# Side-chain swaps in a nanobody against a Sphingomonas DUF3052 protein

The target is a DUF3052 domain-containing protein from Sphingomonas.

Target sequence: MAADHILAEQLGLKPGIRCWFHNLPEALRARIDADALGIEEQPTATDGLQCAVLCASDSDALRRELTALAPLMATKGIVWILLPVSGGTAELERMDHLAAPVNLVIADTCGFDENWSGTKLIGR

Starting nanobody, numbered sequentially along its chain: DVQLVESGGGLVQPGGSLRLSCAASESINSRSQLAWYRQGPGEQRELVAVILSGGITIYADSVKGRFTISRDNAKNMVYLLMSNLRPEDTAVYYCNRFGSGPWGQGTQVTVSS

Here is the predicted structure of the unmutated complex.
């Protein structure tokens, strides 16, 4: 069976890019096959990341992770923050507060399924 | 220049219903995720509802179960159906692209007996 190209396309996962996935919910993680997509999945956040996808489970933890992650991202690197739809609009509004201190801006928001949305952050 | 035009506000009694409309002047707004915000007297503007690509909707806790956001892609329109309105829903309602964009004049909703 073919890999799930819909989620990969939504996230911008292209062959050859260096990616890191952290705390993804199982329903989304199971849809990402790094070998089938041809992406270079890193086991830890490393310098020069082109795409990072993080689950937003705790605002303090997310803030700390974004602070540590941002200087590791490649110049045009993309950071996706996953948010539960059940968290409501309050979770979406917090992304502005989290992105600005690390010099990231919100470029897009995407619904992935009925349980998960994502906010795309890019460098200023 | 992108324009967002809100309409459909008015004076309504508690428990009543209203349907707000938002028209985008250009296709960029119809491809963007659209949202409704509101600003009550003396309050900061708050996000009320968002419709994302693929039809995923997200609501503020204060309006869940009472408000429904929807869109008509053919007309570049987004709607907010408000049911079981309460006095605390009194506000100027704004439509905007989620995450950015200039603010329009809004449409006033007043819930009063």
């Amino acid at each position: 069976m073919a890999a799930d190209h819909i989620l990969a396309e939504q996230l911008g996962l292209k062959p050859g890019i260096r990616c890191w996935f952290h705390n993804l919910p199982e329903a989304l993680r199971a849809r990402i096959d790094a070998d089938a997509l041809g992406i270079e999945e890193q086991p830890t956040a490393t310098d020069g990341l082109q795409c990072a996808v993080l689950c937003a489970s705790d605002s303090d933890a997310l803030r700390r992770e974004l602070t540590a992650l941002a200087p590791l991202m490649a110049t045009k690197g993309i950071v996706w923050i996953l948010l539960p739809v059940s968290g409501g609009t309050a979770e979406l509004e917090r992304m502005d507060h989290l992105a600005a201190p690390v010099n990231l801006v919100i470029a897009d928001t995407c619904g992935f399924d009925e349980n998960w949305s994502g906010t795309k952050l890019i460098g200023r | 220049d992108v324009q967002l035009v809100e309409s459909g506000g008015g004076l309504v009694q508690p428990g009543g219903s209203l349907r707000l409309s938002c028209a985008a002047s250009e296709s960029i707004n119809s491809r963007s995720q659209l949202a409704w915000y509101r600003q009550g007297p003396g309050e900061q503007r708050e996000l009320v509802a968002v419709i994302l690509s693929g039809g995923i909707t997200i609501y503020a806790d204060s309006v869940k179960g009472r408000f429904t956001i929807s869109r008509d892609n053919a007309k570049n329109m987004v709607y907010l159906l408000m049911s079981n309105l309460r006095p605390e829903d009194t506000a100027v309602y704004y439509c905007n692209r989620f995450g950015s964009g200039p603010w329009g004049q809004g449409t006033q909703v007043t819930v009063s007996s």

All structures and outcomes below are computed predictions, and none has been tested by experiment.

Trial 1. In the Q33L/F98M variant, predicted recognition of the target is far poorer than in the starting design, the first running best. Binder Q33 in CDR1 hydrogen-bonds to the backbone of target T109, while F98 in CDR3 rests against target L92 and T109. A leucine side chain cannot make that bond and methionine has no ring, but the variant cannot be placed reliably, and neither swap can be singled out.

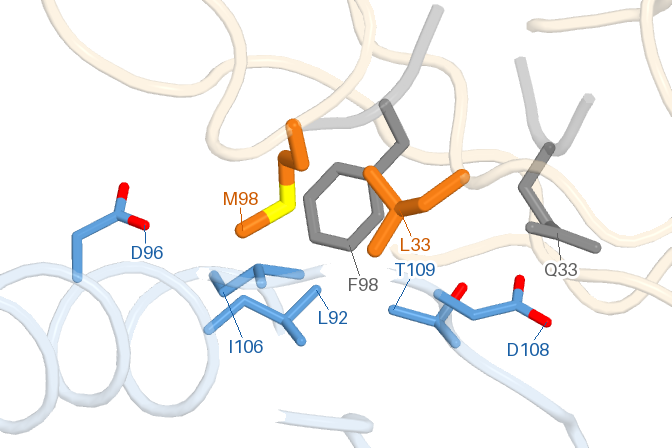
Q33L and F98M near target L92, D108 and T109, with old side chains gray, new ones orange and target residues blue. Only one of the repeated predictions is pictured each time, with dashes for its possible hydrogen bonds; some don't hold up in repeat predictions, and the text doesn't count them.

Trial 2. Introduced into the running best, Y59I and F98L produce a large loss in predicted binding. Binder Y59 in CDR2 bonds to target T89 backbone to backbone, which isoleucine could in principle also do. Suspicion therefore falls on losing the F98 ring, although there is no dependable model of the complex to support this.

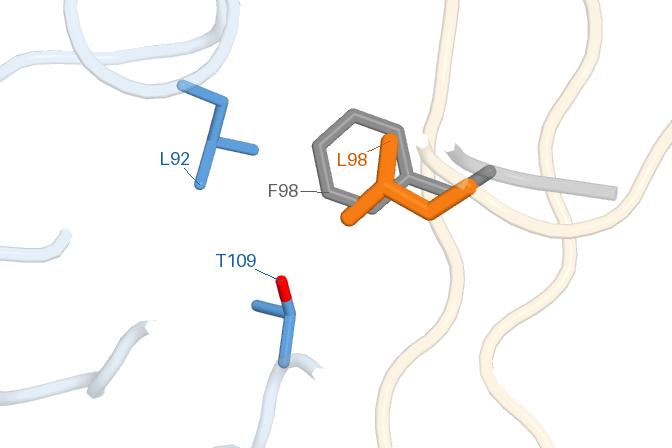
F98L beside target L92 and T109.

Trial 3. Carrying V50N and I58V, the binder is severely impaired in predicted binding relative to the running best. Both original CDR2 residues touch target L92, and I58 also meets target G88 and T89. The variant's placement is uncertain, but adding a polar amide and shortening a side chain plausibly spoils this hydrophobic patch.

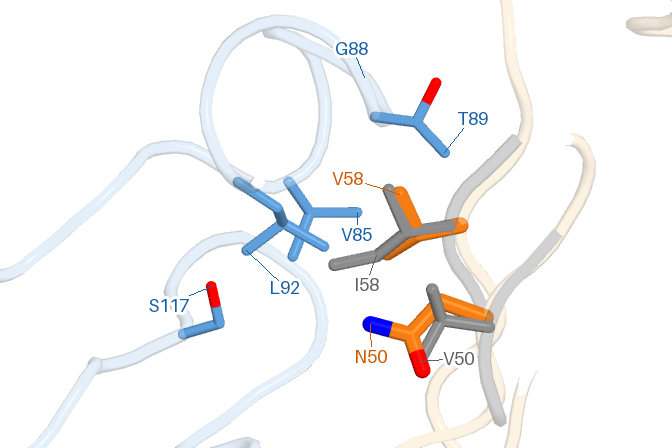
V50N and I58V laid onto the earlier pose, near target G88, T89 and L92.

Trial 4. Modelled binding by the Q33D variant trails that of the running best, and no clear binding mode emerges. Aspartate lacks the amide with which glutamine bonds to the backbone of target T109, and its charge may be repelled by target D108.

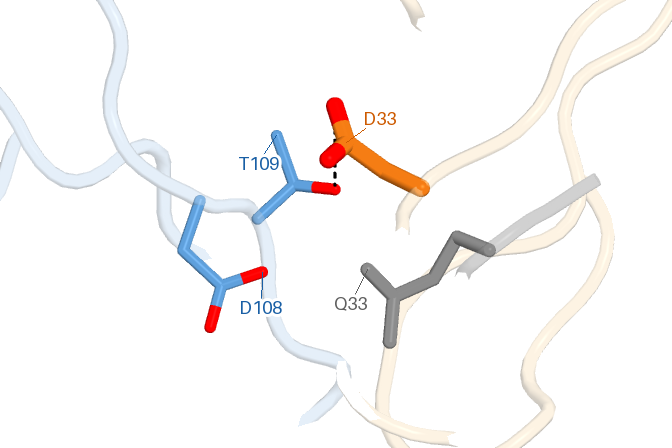
Q33D beside target D108 and T109.

Trial 5. In the I56F/I58R variant, computed recognition is much poorer than in the running best. Binder I56 in CDR2 lies against target G111 and D113, and I58 covers the target's T89–L92 patch. A bulky ring and a long, charged side chain may fit these sites badly, but the model is too uncertain to show how.

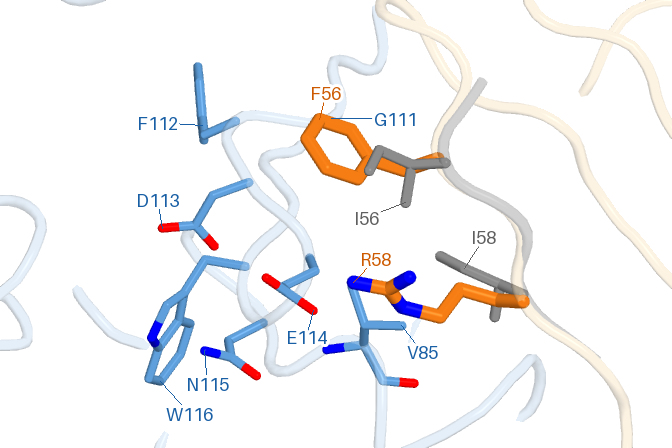
I56F and I58R laid onto the earlier pose, near target V85, G111 and D113.

Trial 6. Introduced into the running best, Q33N and I56V produce a gain in predicted binding. The shorter amide of N33 keeps the bond to the backbone of target T109 and adds one to target D108. Binder V56 still touches target G111 but no longer reaches D113. Either the added bond or the withdrawal of a nonpolar group from an acid could help. Both swaps are carried forward.

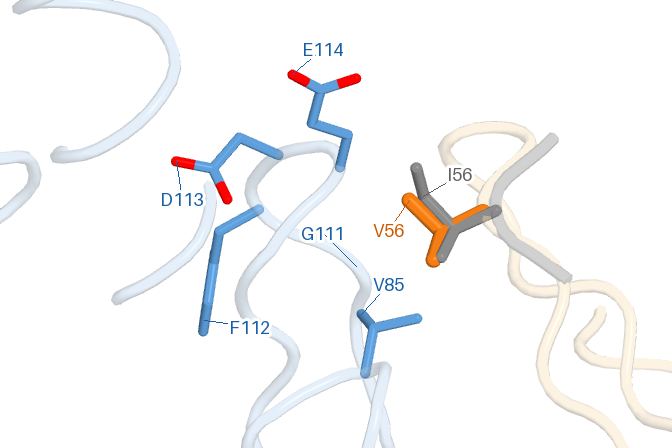
I56V near target V85, G111 and D113.

Trial 7. Carrying N33G, the binder is expected to bind less well than the new running best. Glycine bonds to target T109 through its own backbone but has no side chain to reach target D108. Binder L47 gains contact with target L92, yet binder Y59 and K64 lose their bonds to target T89 and S86. The asparagine may thus help seat the wider interface.

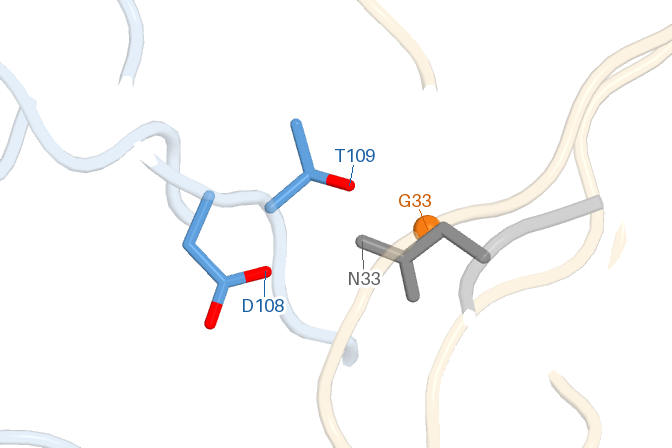
N33G beside target D108 and T109.

Trial 8. Predicted binding by the L52I variant falls far behind that of the running best. Binder L52 in CDR2 lies along the target strand at T109, C110 and G111, whereas the variant finds no convincing position. Isoleucine is the same size but branches nearer the backbone, suggesting that shape matters here.

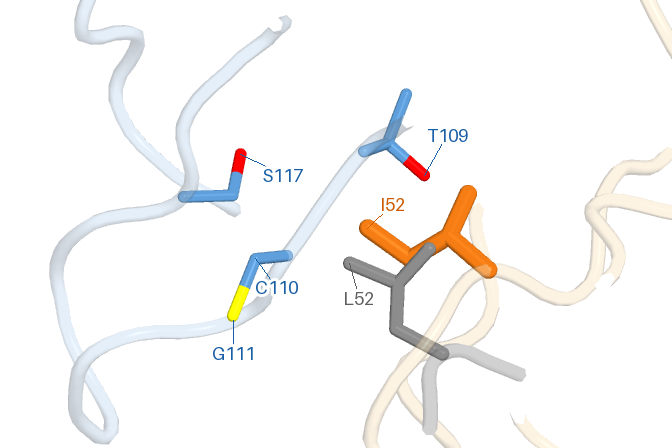
L52I beside target T109, C110 and G111.

Trial 9. In the N33D/T57N variant, modelled recognition is far poorer than in the running best. Binder D33 still bonds to target T109, and binder S53 gains bonds to the same strand, but the bond to target D108 gives way to two negative charges close together. Binder position 57 also loses a glancing contact with target V85. Repulsion is the likelier cause, in keeping with trial 4.

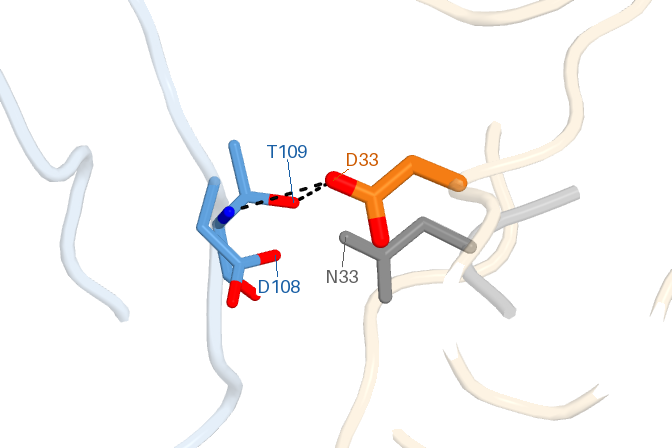
N33D beside target D108 and T109.

Trial 10. Introduced into the running best, S53T and T57K produce a gain in computed binding. In CDR2, T53 grazes target C110 and G111, where serine has no lasting contact, and K57 brushes target V85 as threonine does. Binder N33 loses its bond to target D108. These contacts do not explain the gain. Both swaps are carried forward.

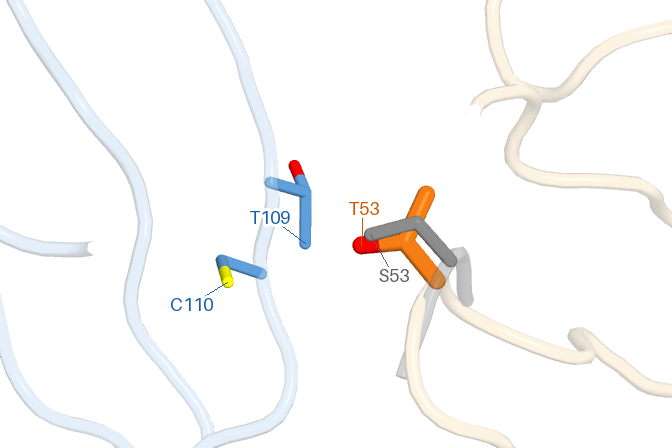
S53T beside target T109 and C110.

Trial 11. Carrying G99R, the binder is improved in predicted binding over the running best. The CDR3 glycine makes no consistent contact. Arginine forms a salt bridge with target D96, lies against target I106, and hydrogen-bonds to target T109 and the backbone of L92. Its length and charged tip appear well suited to spanning the target's helix and strand. The swap joins the running best.

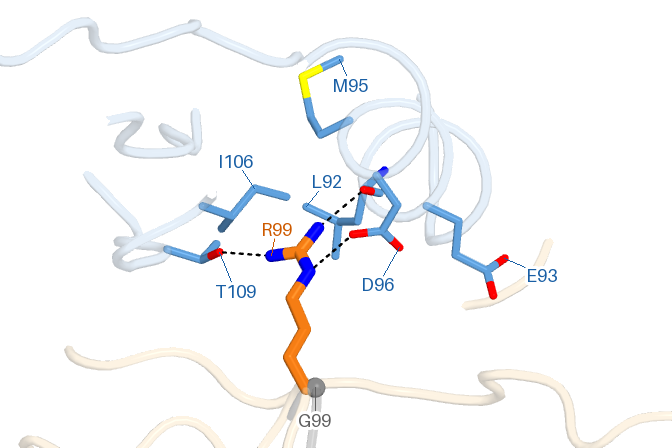
G99R among target L92, D96, I106 and T109.

Trial 12. Modelled binding by the S32N variant resembles that of the running best. Neither serine nor asparagine engages the target steadily from this CDR1 position, which probably accounts for the result. The swap is not kept.

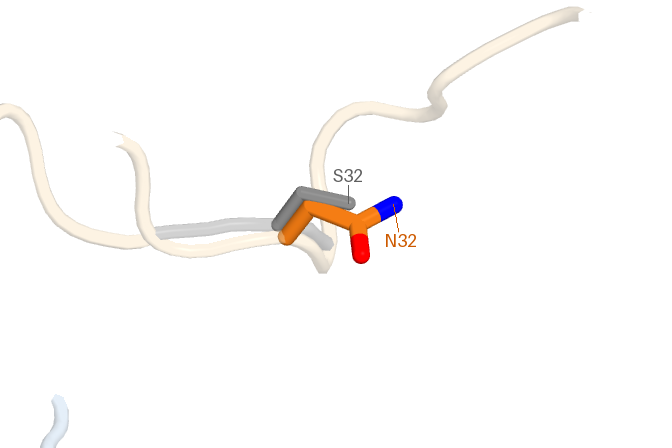
S32N, with no target residue close enough to draw.

Trial 13. In the I58E variant, predicted recognition is far poorer than in the running best. Glutamate still touches target G88 and L92 and bonds to the G88 backbone, but loses contact with T89. The binder shifts, its N33 and L52 leaving target T109 for I106, and L52 also trading target G111 for D108. A charge seems poorly tolerated in place of the isoleucine.

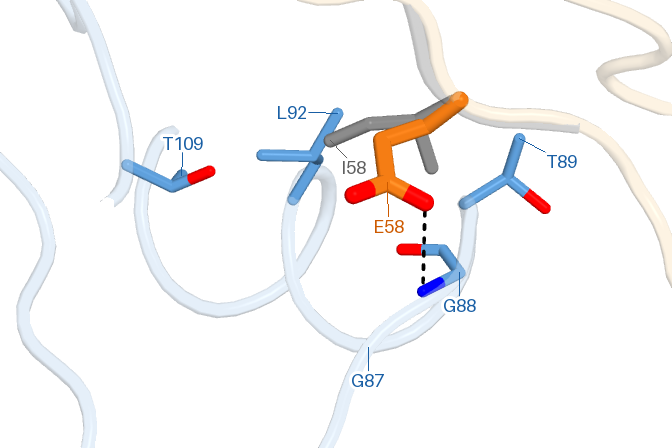
I58E near target G88, T89 and L92, with the old binder laid onto the new pose.

Trial 14. Introduced into the running best, G54N and G101S produce no net change in expected binding. Unlike the glycine, N54 in CDR2 touches target G111 and bonds to its backbone, but binder L52 loses contact with that residue, so the effects may cancel. Position 101 in CDR3 has no stable contact either way. Neither swap is kept.

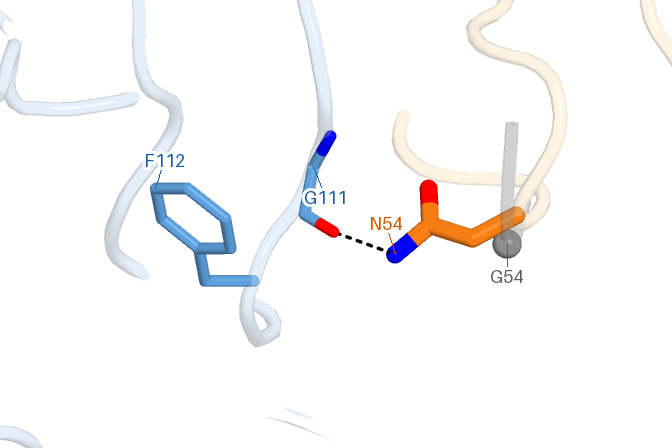
G54N beside target G111 and F112.

Trial 15. Carrying R31I and G54N, the binder is greatly impaired in modelled binding relative to the running best. This time N54 bonds to target D108 and the backbone of A107, and binder L52 again loses target G111. Comparison with trial 14 points to R31I or the combination, but CDR1 position 31 has no steady contact before or after, leaving the mechanism unclear.

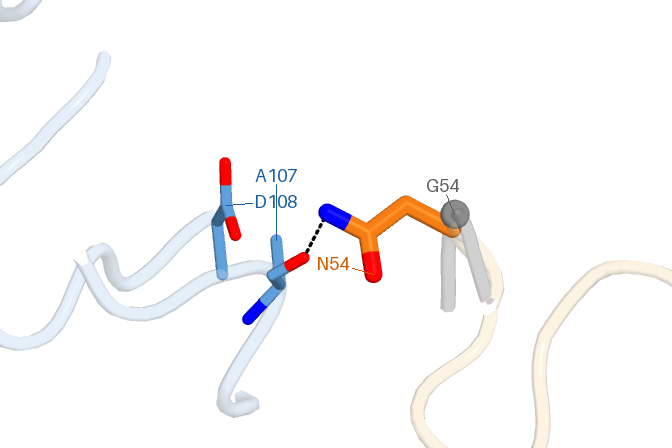
G54N near target A107 and D108, with the old binder laid onto the new pose.

Trial 16. Computed binding by the Y59F variant is about level with that of the running best. The backbone bond to target T89 persists, so the tyrosine hydroxyl appears dispensable. The running best retains Y59.

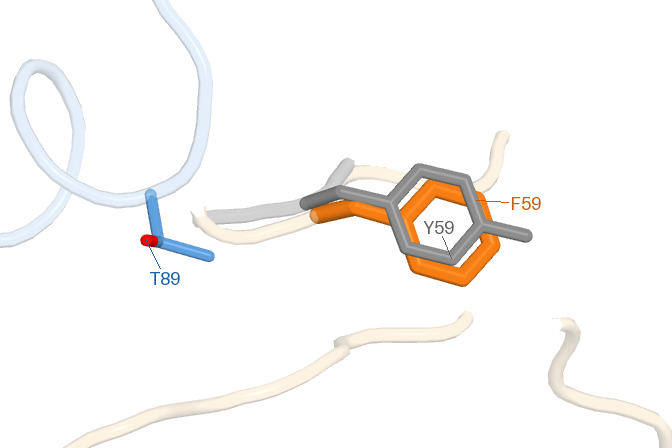
Y59F beside target T89.

Trial 17. In the Y59F/F98W variant, predicted recognition is poorer than in the running best. Binder F59 keeps the bond to target T89, and W98 meets target L92 and T109 as phenylalanine does. Since Y59F alone is neutral, F98W is the probable cause. The larger ring may fit less well, though the unchanged contacts do not show why.

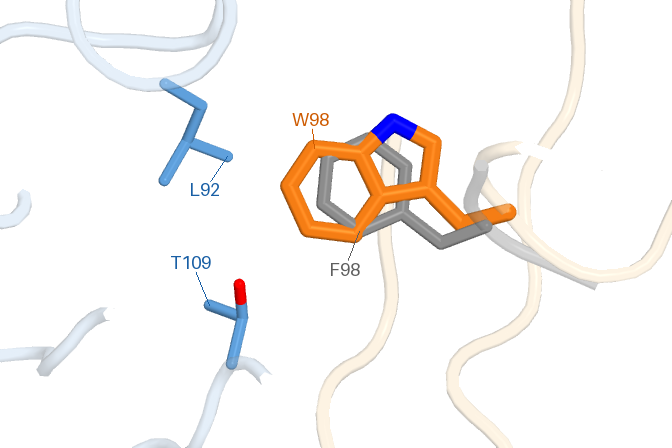
F98W beside target L92 and T109.

Trial 18. Introduced into the running best, I58D and Y59R produce a large loss in predicted binding. The original residues pack against target G88, T89 and L92 and bond to the T89 backbone, respectively, while the variant has no trustworthy placement. An acid at binder position 58 recalls trial 13, but Y59R may contribute too.

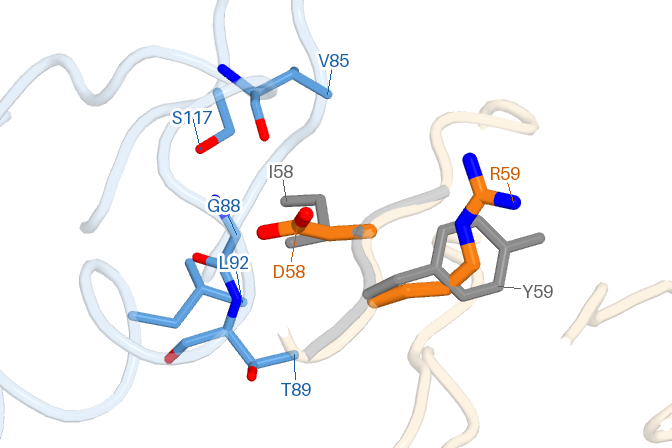
I58D and Y59R laid onto the earlier pose, near target G88, T89 and L92.

The best design overall is that of trial 11, carrying Q33N, S53T, I56V, T57K and G99R. Its interface is modelled with confidence, and it is predicted to bind far better than the starting design.

Final sequence: DVQLVESGGGLVQPGGSLRLSCAASESINSRSNLAWYRQGPGEQRELVAVILTGGVKIYADSVKGRFTISRDNAKNMVYLLMSNLRPEDTAVYYCNRFRSGPWGQGTQVTVSS

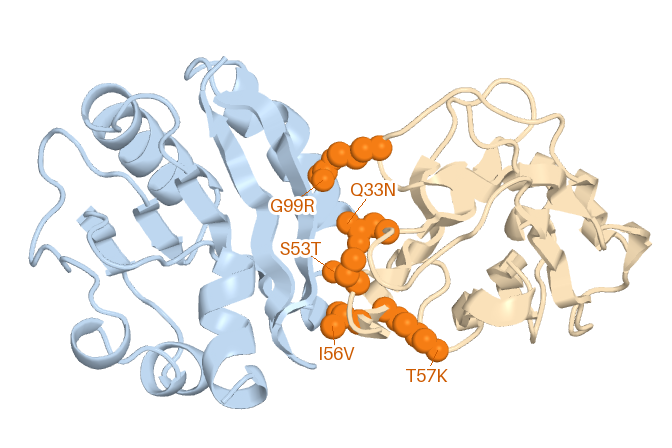
The final complex, with the target pale blue, the binder pale orange and side chains that differ from the start as orange spheres.

The predictions favor a binder that covers the target's T89–E93 helical stretch with hydrophobic side chains: L47, V50, I58 and F98. Around these, the backbones of binder Y59 and A60 bond to target T89, and binder K64 to the backbone of target S86. Along the target's T109–G111 strand, they favor a short neutral amide at binder position 33, leucine at 52 and a small hydrophobic residue at 56, with T53 and K57 supported only as a pair. The clearest single gain comes from arginine at 99, which pairs with target D96. They disfavor acids at binder positions 33 and 58, glycine at 33, isoleucine at 52 and, less certainly, replacing the phenylalanine at 98.